Q: What are the target and the starting binder?

A: The target is a bacterial toxin, or possibly one domain of it: MDFVEARALWLDEKRLVVPLETTSEERYIMIAQLRGKCWSAVYTYRNDRLRIISVRRSRDKERHRYEDDKR

The starting binder is a nanobody: EVQLVESGGGLVKPGGSLRLSCAASGFTLSTGINFWFRQAPGKEREFVSAIFSDGETYYADSVKGRFTISRDNAKNSLYLQMNSLRAEDTAVYYCVTDVRIDGRDGRYWGQGTLVTVSS

In silico complex, binder last:
Amino acid sequence: MDFVEARALWLDEKRLVVPLETTSEERYIMIAQLRGKCWSAVYTYRNDRLRIISVRRSRDKERHRYEDDKR
Amino acid sequence: EVQLVESGGGLVKPGGSLRLSCAASGFTLSTGINFWFRQAPGKEREFVSAIFSDGETYYADSVKGRFTISRDNAKNSLYLQMNSLRAEDTAVYYCVTDVRIDGRDGRYWGQGTLVTVSS
Repeated sequence: MDFVEARALWLDEKRLVVPLETTSEERYIMIAQLRGKCWSAVYTYRNDRLRIISVRRSRDKERHRYEDDKR
Repeated sequence: EVQLVESGGGLVKPGGSLRLSCAASGFTLSTGINFWFRQAPGKEREFVSAIFSDGETYYADSVKGRFTISRDNAKNSLYLQMNSLRAEDTAVYYCVTDVRIDGRDGRYWGQGTLVTVSS
């Protein structure tokens, strides 16, 4: 998935964000759906700007978490 | 205190135009991702349009060519220009922002403004 497509994940009204605790930089994993497929994006903020680090297909555990979140 | 306050909704005939506004306070719109979502009666909320911090815009297929999102950073306000309105555009429109405040990433919603497109 390229950078332009990755931004489309933020358009998912039902996206789920989970913070990832690190020692130096706070990161987040967002689980979102695009075109019937579930994706996991790792991102952070640097100088108050959103920075996408990686995007991949969601693992089964991540997809189930997304599907179980009915909010 | 974070606030998003929508205005500009109302009753309009098909083919008409409306401009929605969203005034933001307690944070800077341009540091986040700003959205319009809408919800028609009896339906799930749906994405309408987005503008990112760098100014890049996105639109749902159903509104492309008719709606234009914009942001005025000096006024800290988000806008949606809606042209060629159709009955199916009838919905409550929400101003929404994804932004980090006090080190916490969050999605913030306005209260919504009703747009009714009817003869």

Residues are numbered sequentially along each chain, not by an antibody scheme. Every structure and every effect on binding here is a computer prediction, not a measurement.

Q: What does the site look like?

A: A target helix presents W10 and L11, which the binder covers with I33, F35, F47 and Y58. Salt bridges surround this hydrophobic patch: binder D54 and E56 pair with target R7, R45 with target E13, E44 with target K14, D98 with target R15, and R100 with target D48. The binder's CDR3 loop also reaches the target's strand tyrosines Y28, Y43 and Y45.

Q: How does Y58S, in CDR2, fare?

A: It ranks lower than the start, which remains the running best. Binder Y58 rests against target L11, whereas the serine mutant has no reliable docked arrangement. Serine is probably too short to cover that leucine.

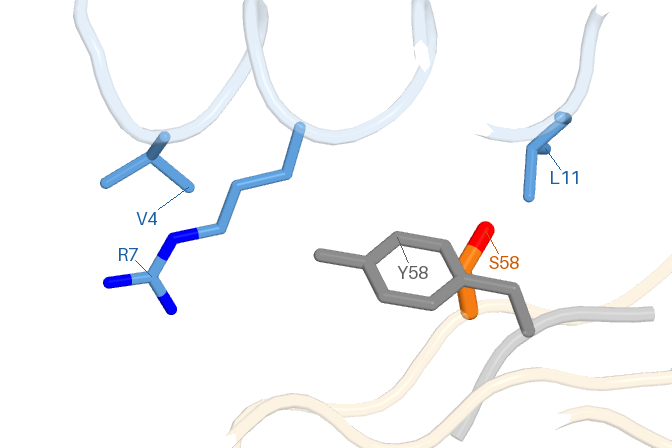
Y58S near target V4, R7 and L11, with the old side chain in gray, the new one in orange and target residues in blue. Each close-up shows one of several predicted models, with close polar atoms joined by dashes; the text follows the consensus of the predictions, so the two can differ.

Q: What about T31I, in CDR1?

A: It ranks about level and is not kept. Threonine and isoleucine both merely graze target D48, so there seems to be little to gain or lose in this design.

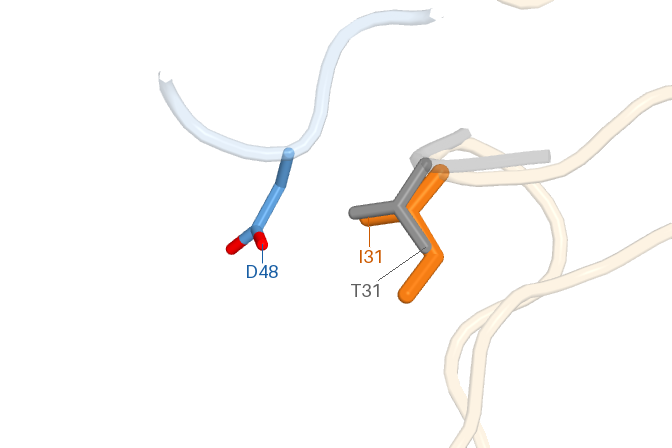
T31I beside target D48.

Q: What happens with D54T+D98E+G103T, across CDR2 and CDR3?

A: The mutant underperforms in silico and is dropped. In the running best, D54 pairs with target R7, D98 pairs with target R15, and G103 brushes target E26 and Y28. The mutant cannot be placed with confidence. Removing a charge, lengthening an acidic side chain or stiffening the loop could each be responsible.

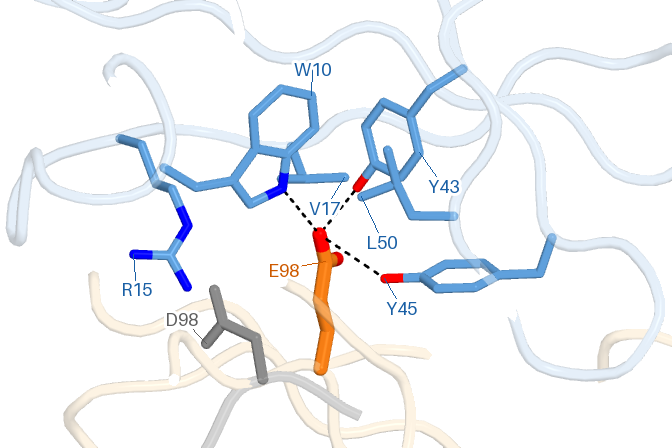
D98E among target W10, R15, Y43 and Y45.

Q: And Y58K+D105Y+R107E, in the same loops?

A: This combination is predicted to destabilize the complex, so the start stays. It alters Y58, which covers target L11; D105, which lies against target Y28 and Y45 and hydrogen-bonds to Y43 and Y45; and R107, which hydrogen-bonds to the target backbone at W10 and D12. No dependable pose emerges. Lost hydrogen bonds are a plausible cause, but no single replacement can be blamed.

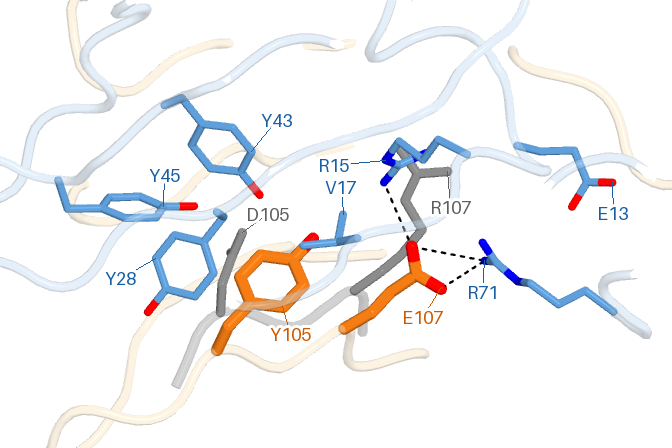
D105Y and R107E with target E13, R15, Y28, Y43 and Y45.

Q: What does R107Y do alone?

A: It ranks lower and is set aside. Binder R107 lies against target R15, so replacing it might seem to relieve a repulsion. However, tyrosine cannot reproduce the way arginine donates hydrogen bonds to the backbone of target W10 and D12. Those bonds probably outweigh the nearby like charge, although the mutant's pose is too uncertain to confirm it.

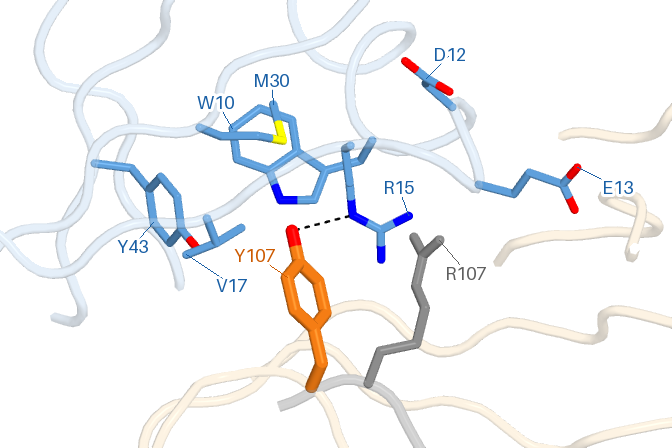
R107Y with target W10, D12, E13 and R15.

Q: How does Y58R compare?

A: It outperforms the start in silico and becomes the running best. Arginine keeps the contact that tyrosine makes with target L11 and adds a hydrogen bond to the backbone of target V4. Its long hydrocarbon stem seems to cover the leucine while its polar tip reaches farther along the helix.

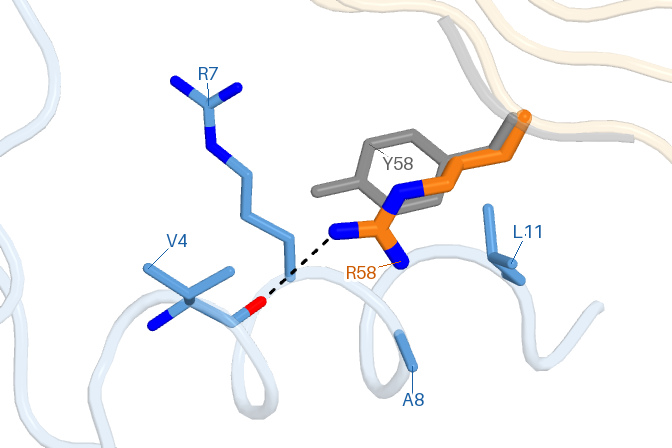
Y58R with target V4, R7, A8 and L11.

Q: With R58 in place, what does L29V do in CDR1?

A: The ranking is essentially unchanged, and the mutant is not carried forward. Neither leucine nor valine makes a lasting contact with the target, which fits a neutral result.

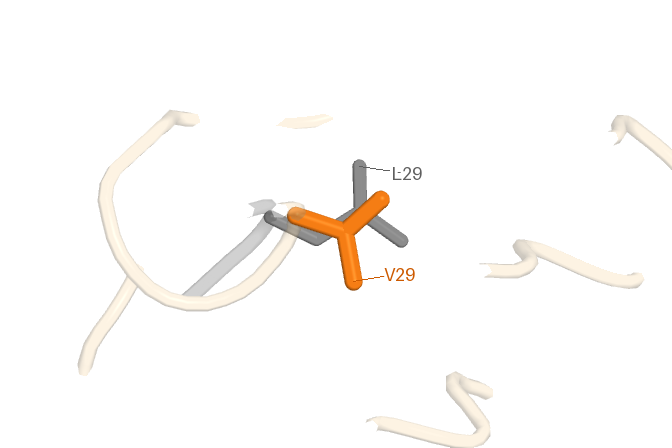
L29V, with no target residue close enough to be drawn.

Q: And R104M, in CDR3?

A: It performs on a par with the running best, which keeps R104. Both side chains only skim target Y28, suggesting that the positive charge contributes little here.

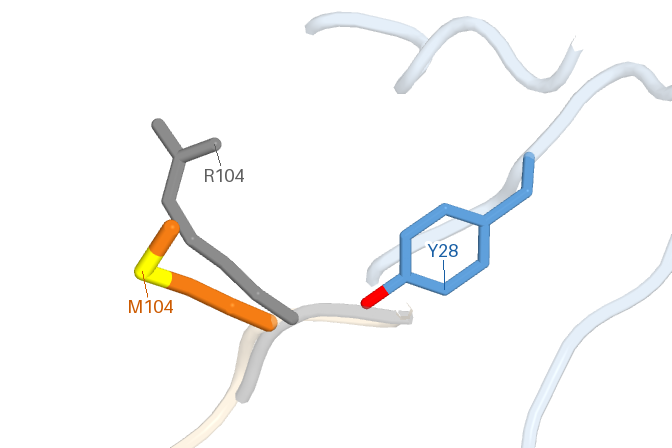
R104M beside target Y28.

Q: What comes of R100V, also in CDR3?

A: It is predicted to stabilize the complex and joins Y58R in the running best. Just before this replacement, R100 touches target Y45 but no longer shows its starting salt bridge to D48. Valine nestles against both Y28 and Y45. Elsewhere, binder T31 now settles against target D48, and binder F52 gains contact with target W10 and L50. A compact hydrophobic side chain may suit the tyrosine rings and let the neighboring loops sit closer.

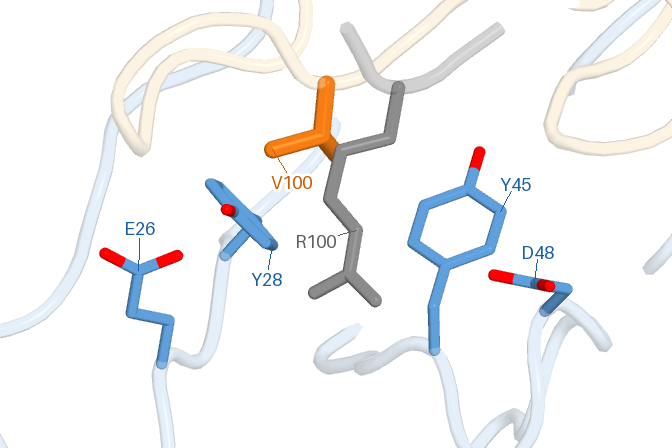
R100V with target E26, Y28, Y45 and D48.

Q: How about F52D+S53Y+G103R, across CDR2 and CDR3?

A: It ranks far lower and is discarded. In the running best, F52 lies against target R7, W10 and L50, S53 hydrogen-bonds to the backbone of target D48, and the backbone of G103 bonds to target Y28. The mutant has no trustworthy pose. Aspartate would put a charge against a largely hydrophobic patch, and the bulky newcomers may crowd close contacts, but their effects cannot be separated.

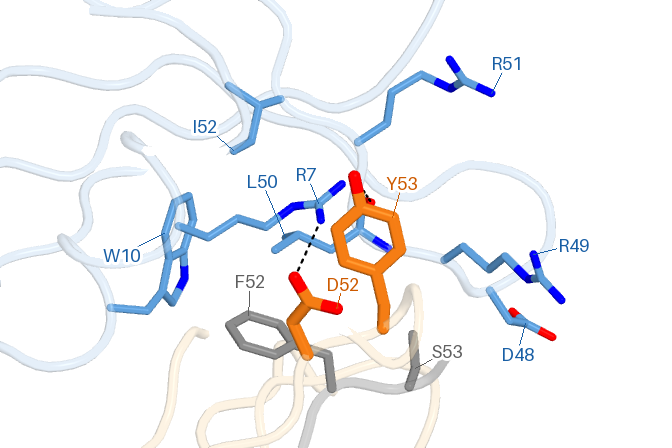
F52D and S53Y with target R7, W10, D48, R49 and L50.

Q: What does T31I do on the present running best?

A: This time it underperforms in silico, so threonine stays. Both side chains sit against target D48, so the contacts alone do not explain the drop. Possibly, now that position 31 is closer to the aspartate, a polar hydroxyl is tolerated better than extra hydrocarbon. A replacement that is neutral in one design need not be neutral in another.

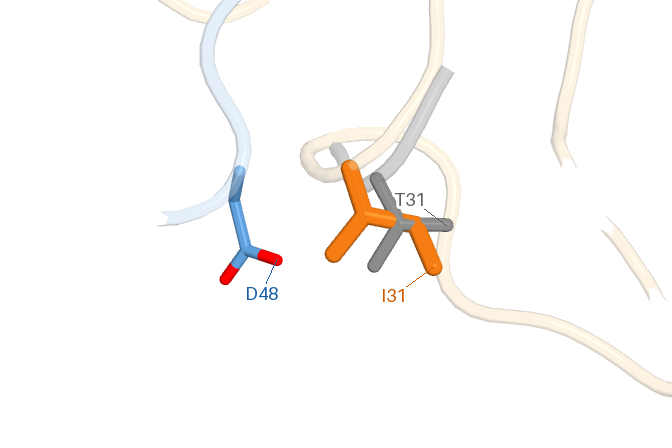
T31I next to target D48.

Q: And G103S, in CDR3?

A: It comes out about even, and glycine is retained. Serine preserves the backbone hydrogen bond to target Y28 and adds a bond to target E26. That addition may only repay the cost of taking both polar groups away from water.

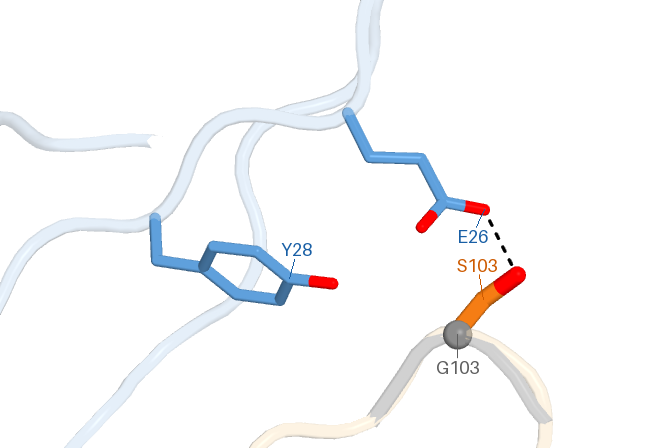
G103S with target E26 and Y28.

Q: What is the result of L29V+N34L+F35L, all in CDR1?

A: The mutant ranks higher, and all three replacements enter the running best. Positions 29 and 34 have no persistent target contact before or after. F35 rests on target W10, whereas L35 only brushes W10 and L11. The salt bridge from binder E44 to target K14 also disappears, as does a hydrogen bond from binder R107 to the backbone of target E13.

These contacts do not explain the gain, which might come from packing within the nanobody. L29V alone is neutral in an earlier design, but nothing isolates N34L or F35L, so the credit belongs to the set.

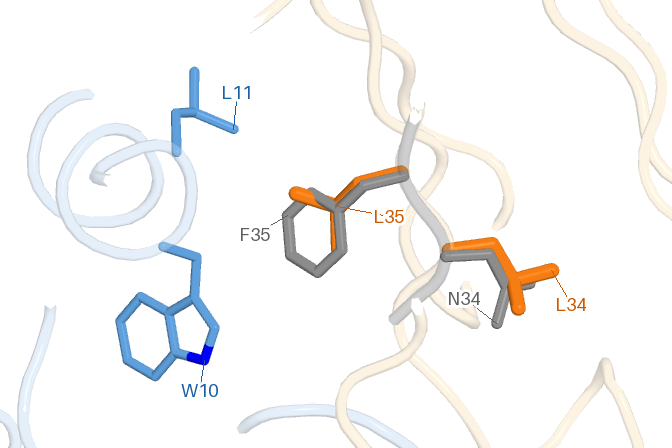
N34L and F35L with target W10 and L11.

Q: How does R104I fare?

A: It makes no appreciable difference and is not adopted. Isoleucine, like arginine and methionine, has only glancing contact with target Y28. Position 104 appears tolerant.

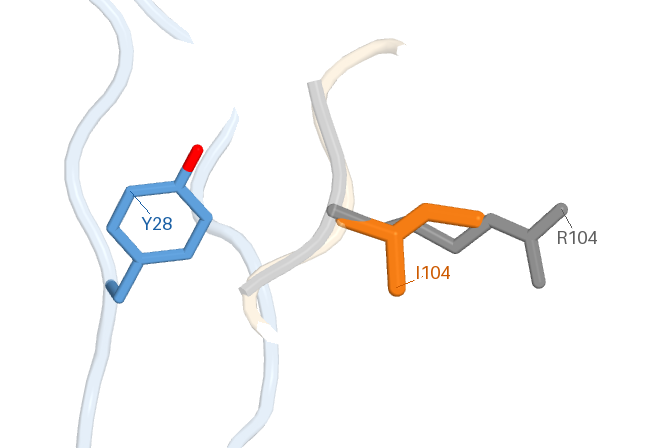
R104I beside target Y28.

Q: What about G106E, in the same loop?

A: It ranks alongside the running best, which keeps glycine. A glutamate might be expected to pair with nearby target R15, but it hardly reaches that residue, just as glycine does, and no salt bridge appears.

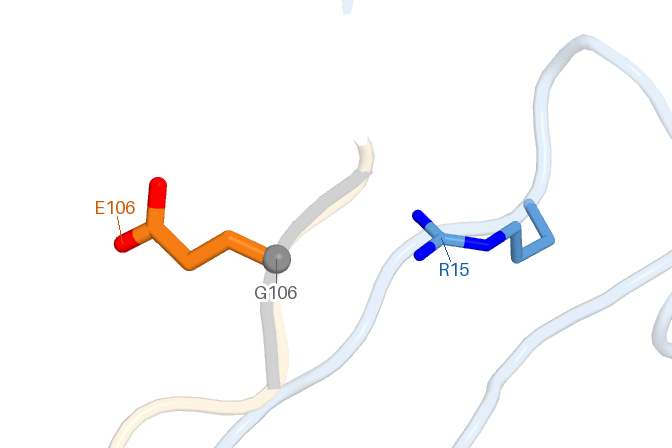
G106E beside target R15.

Q: And R58L, back in CDR2?

A: It is predicted to destabilize the complex, so arginine stays. Leucine leans on target R7, giving up both the contact with L11 and the hydrogen bond to the V4 backbone. Taken with serine and tyrosine, this suggests that the position needs reach and benefits from a hydrogen-bonding tip. Hydrophobicity alone seems insufficient.

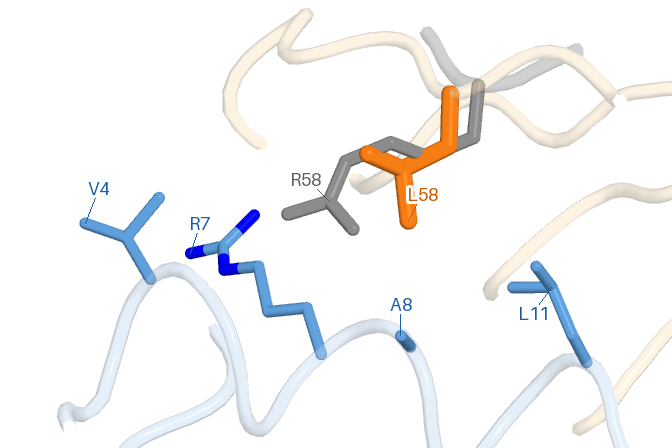
R58L with target V4, R7, A8 and L11.

Q: Which design ranks highest overall?

A: The one carrying L29V+N34L+F35L+Y58R+R100V. It ranks far higher than the start, and its interface is predicted with confidence. Its sequence is: EVQLVESGGGLVKPGGSLRLSCAASGFTVSTGILLWFRQAPGKEREFVSAIFSDGETRYADSVKGRFTISRDNAKNSLYLQMNSLRAEDTAVYYCVTDVVIDGRDGRYWGQGTLVTVSS

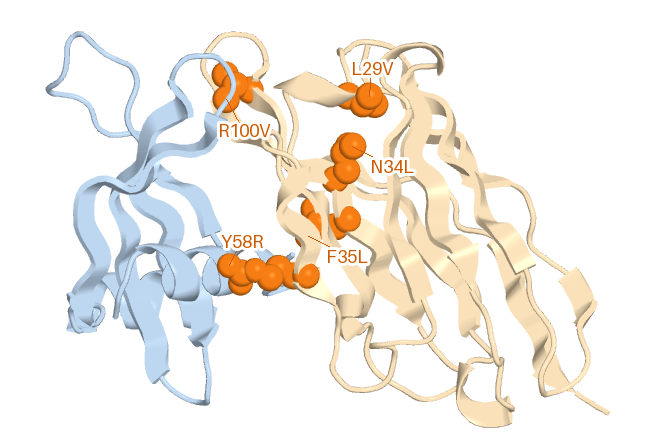
The whole final complex, with the target in pale blue, the binder in pale orange and the side chains that differ from the start as orange spheres.

Q: What does this target want from a binder?

A: The predictions favor hydrophobic cover for the target helix, with binder I33 and F52 on W10, and binder F47 and R58 on L11. At position 58, the preferred side chain is long and can also hydrogen-bond to the backbone of target V4. Around that patch, the modelled interface uses complementary charges: acidic D54 and E56 for target R7, D98 for target R15, and framework R45 for target E13, which binder F37 and W109 also touch.

In CDR3, the predictions favor a compact hydrophobic residue at 100 against target Y45, aspartate at 105 to bond with target Y43 and Y45, and arginine at 107 to hold the target backbone. In CDR1, they favor threonine at 31 beside target D48, and V29, L34 and L35 as a set.

They disfavor serine or leucine at 58, tyrosine at 107, and isoleucine at 31 once that position sits against the target. On the weaker evidence of combined replacements, they also favor keeping 52 aromatic, 53 and 103 small, and the aspartates at 54, 98 and 105 intact. The replacements at 104 and 106, on the fringe of the interface, offer no predicted gain.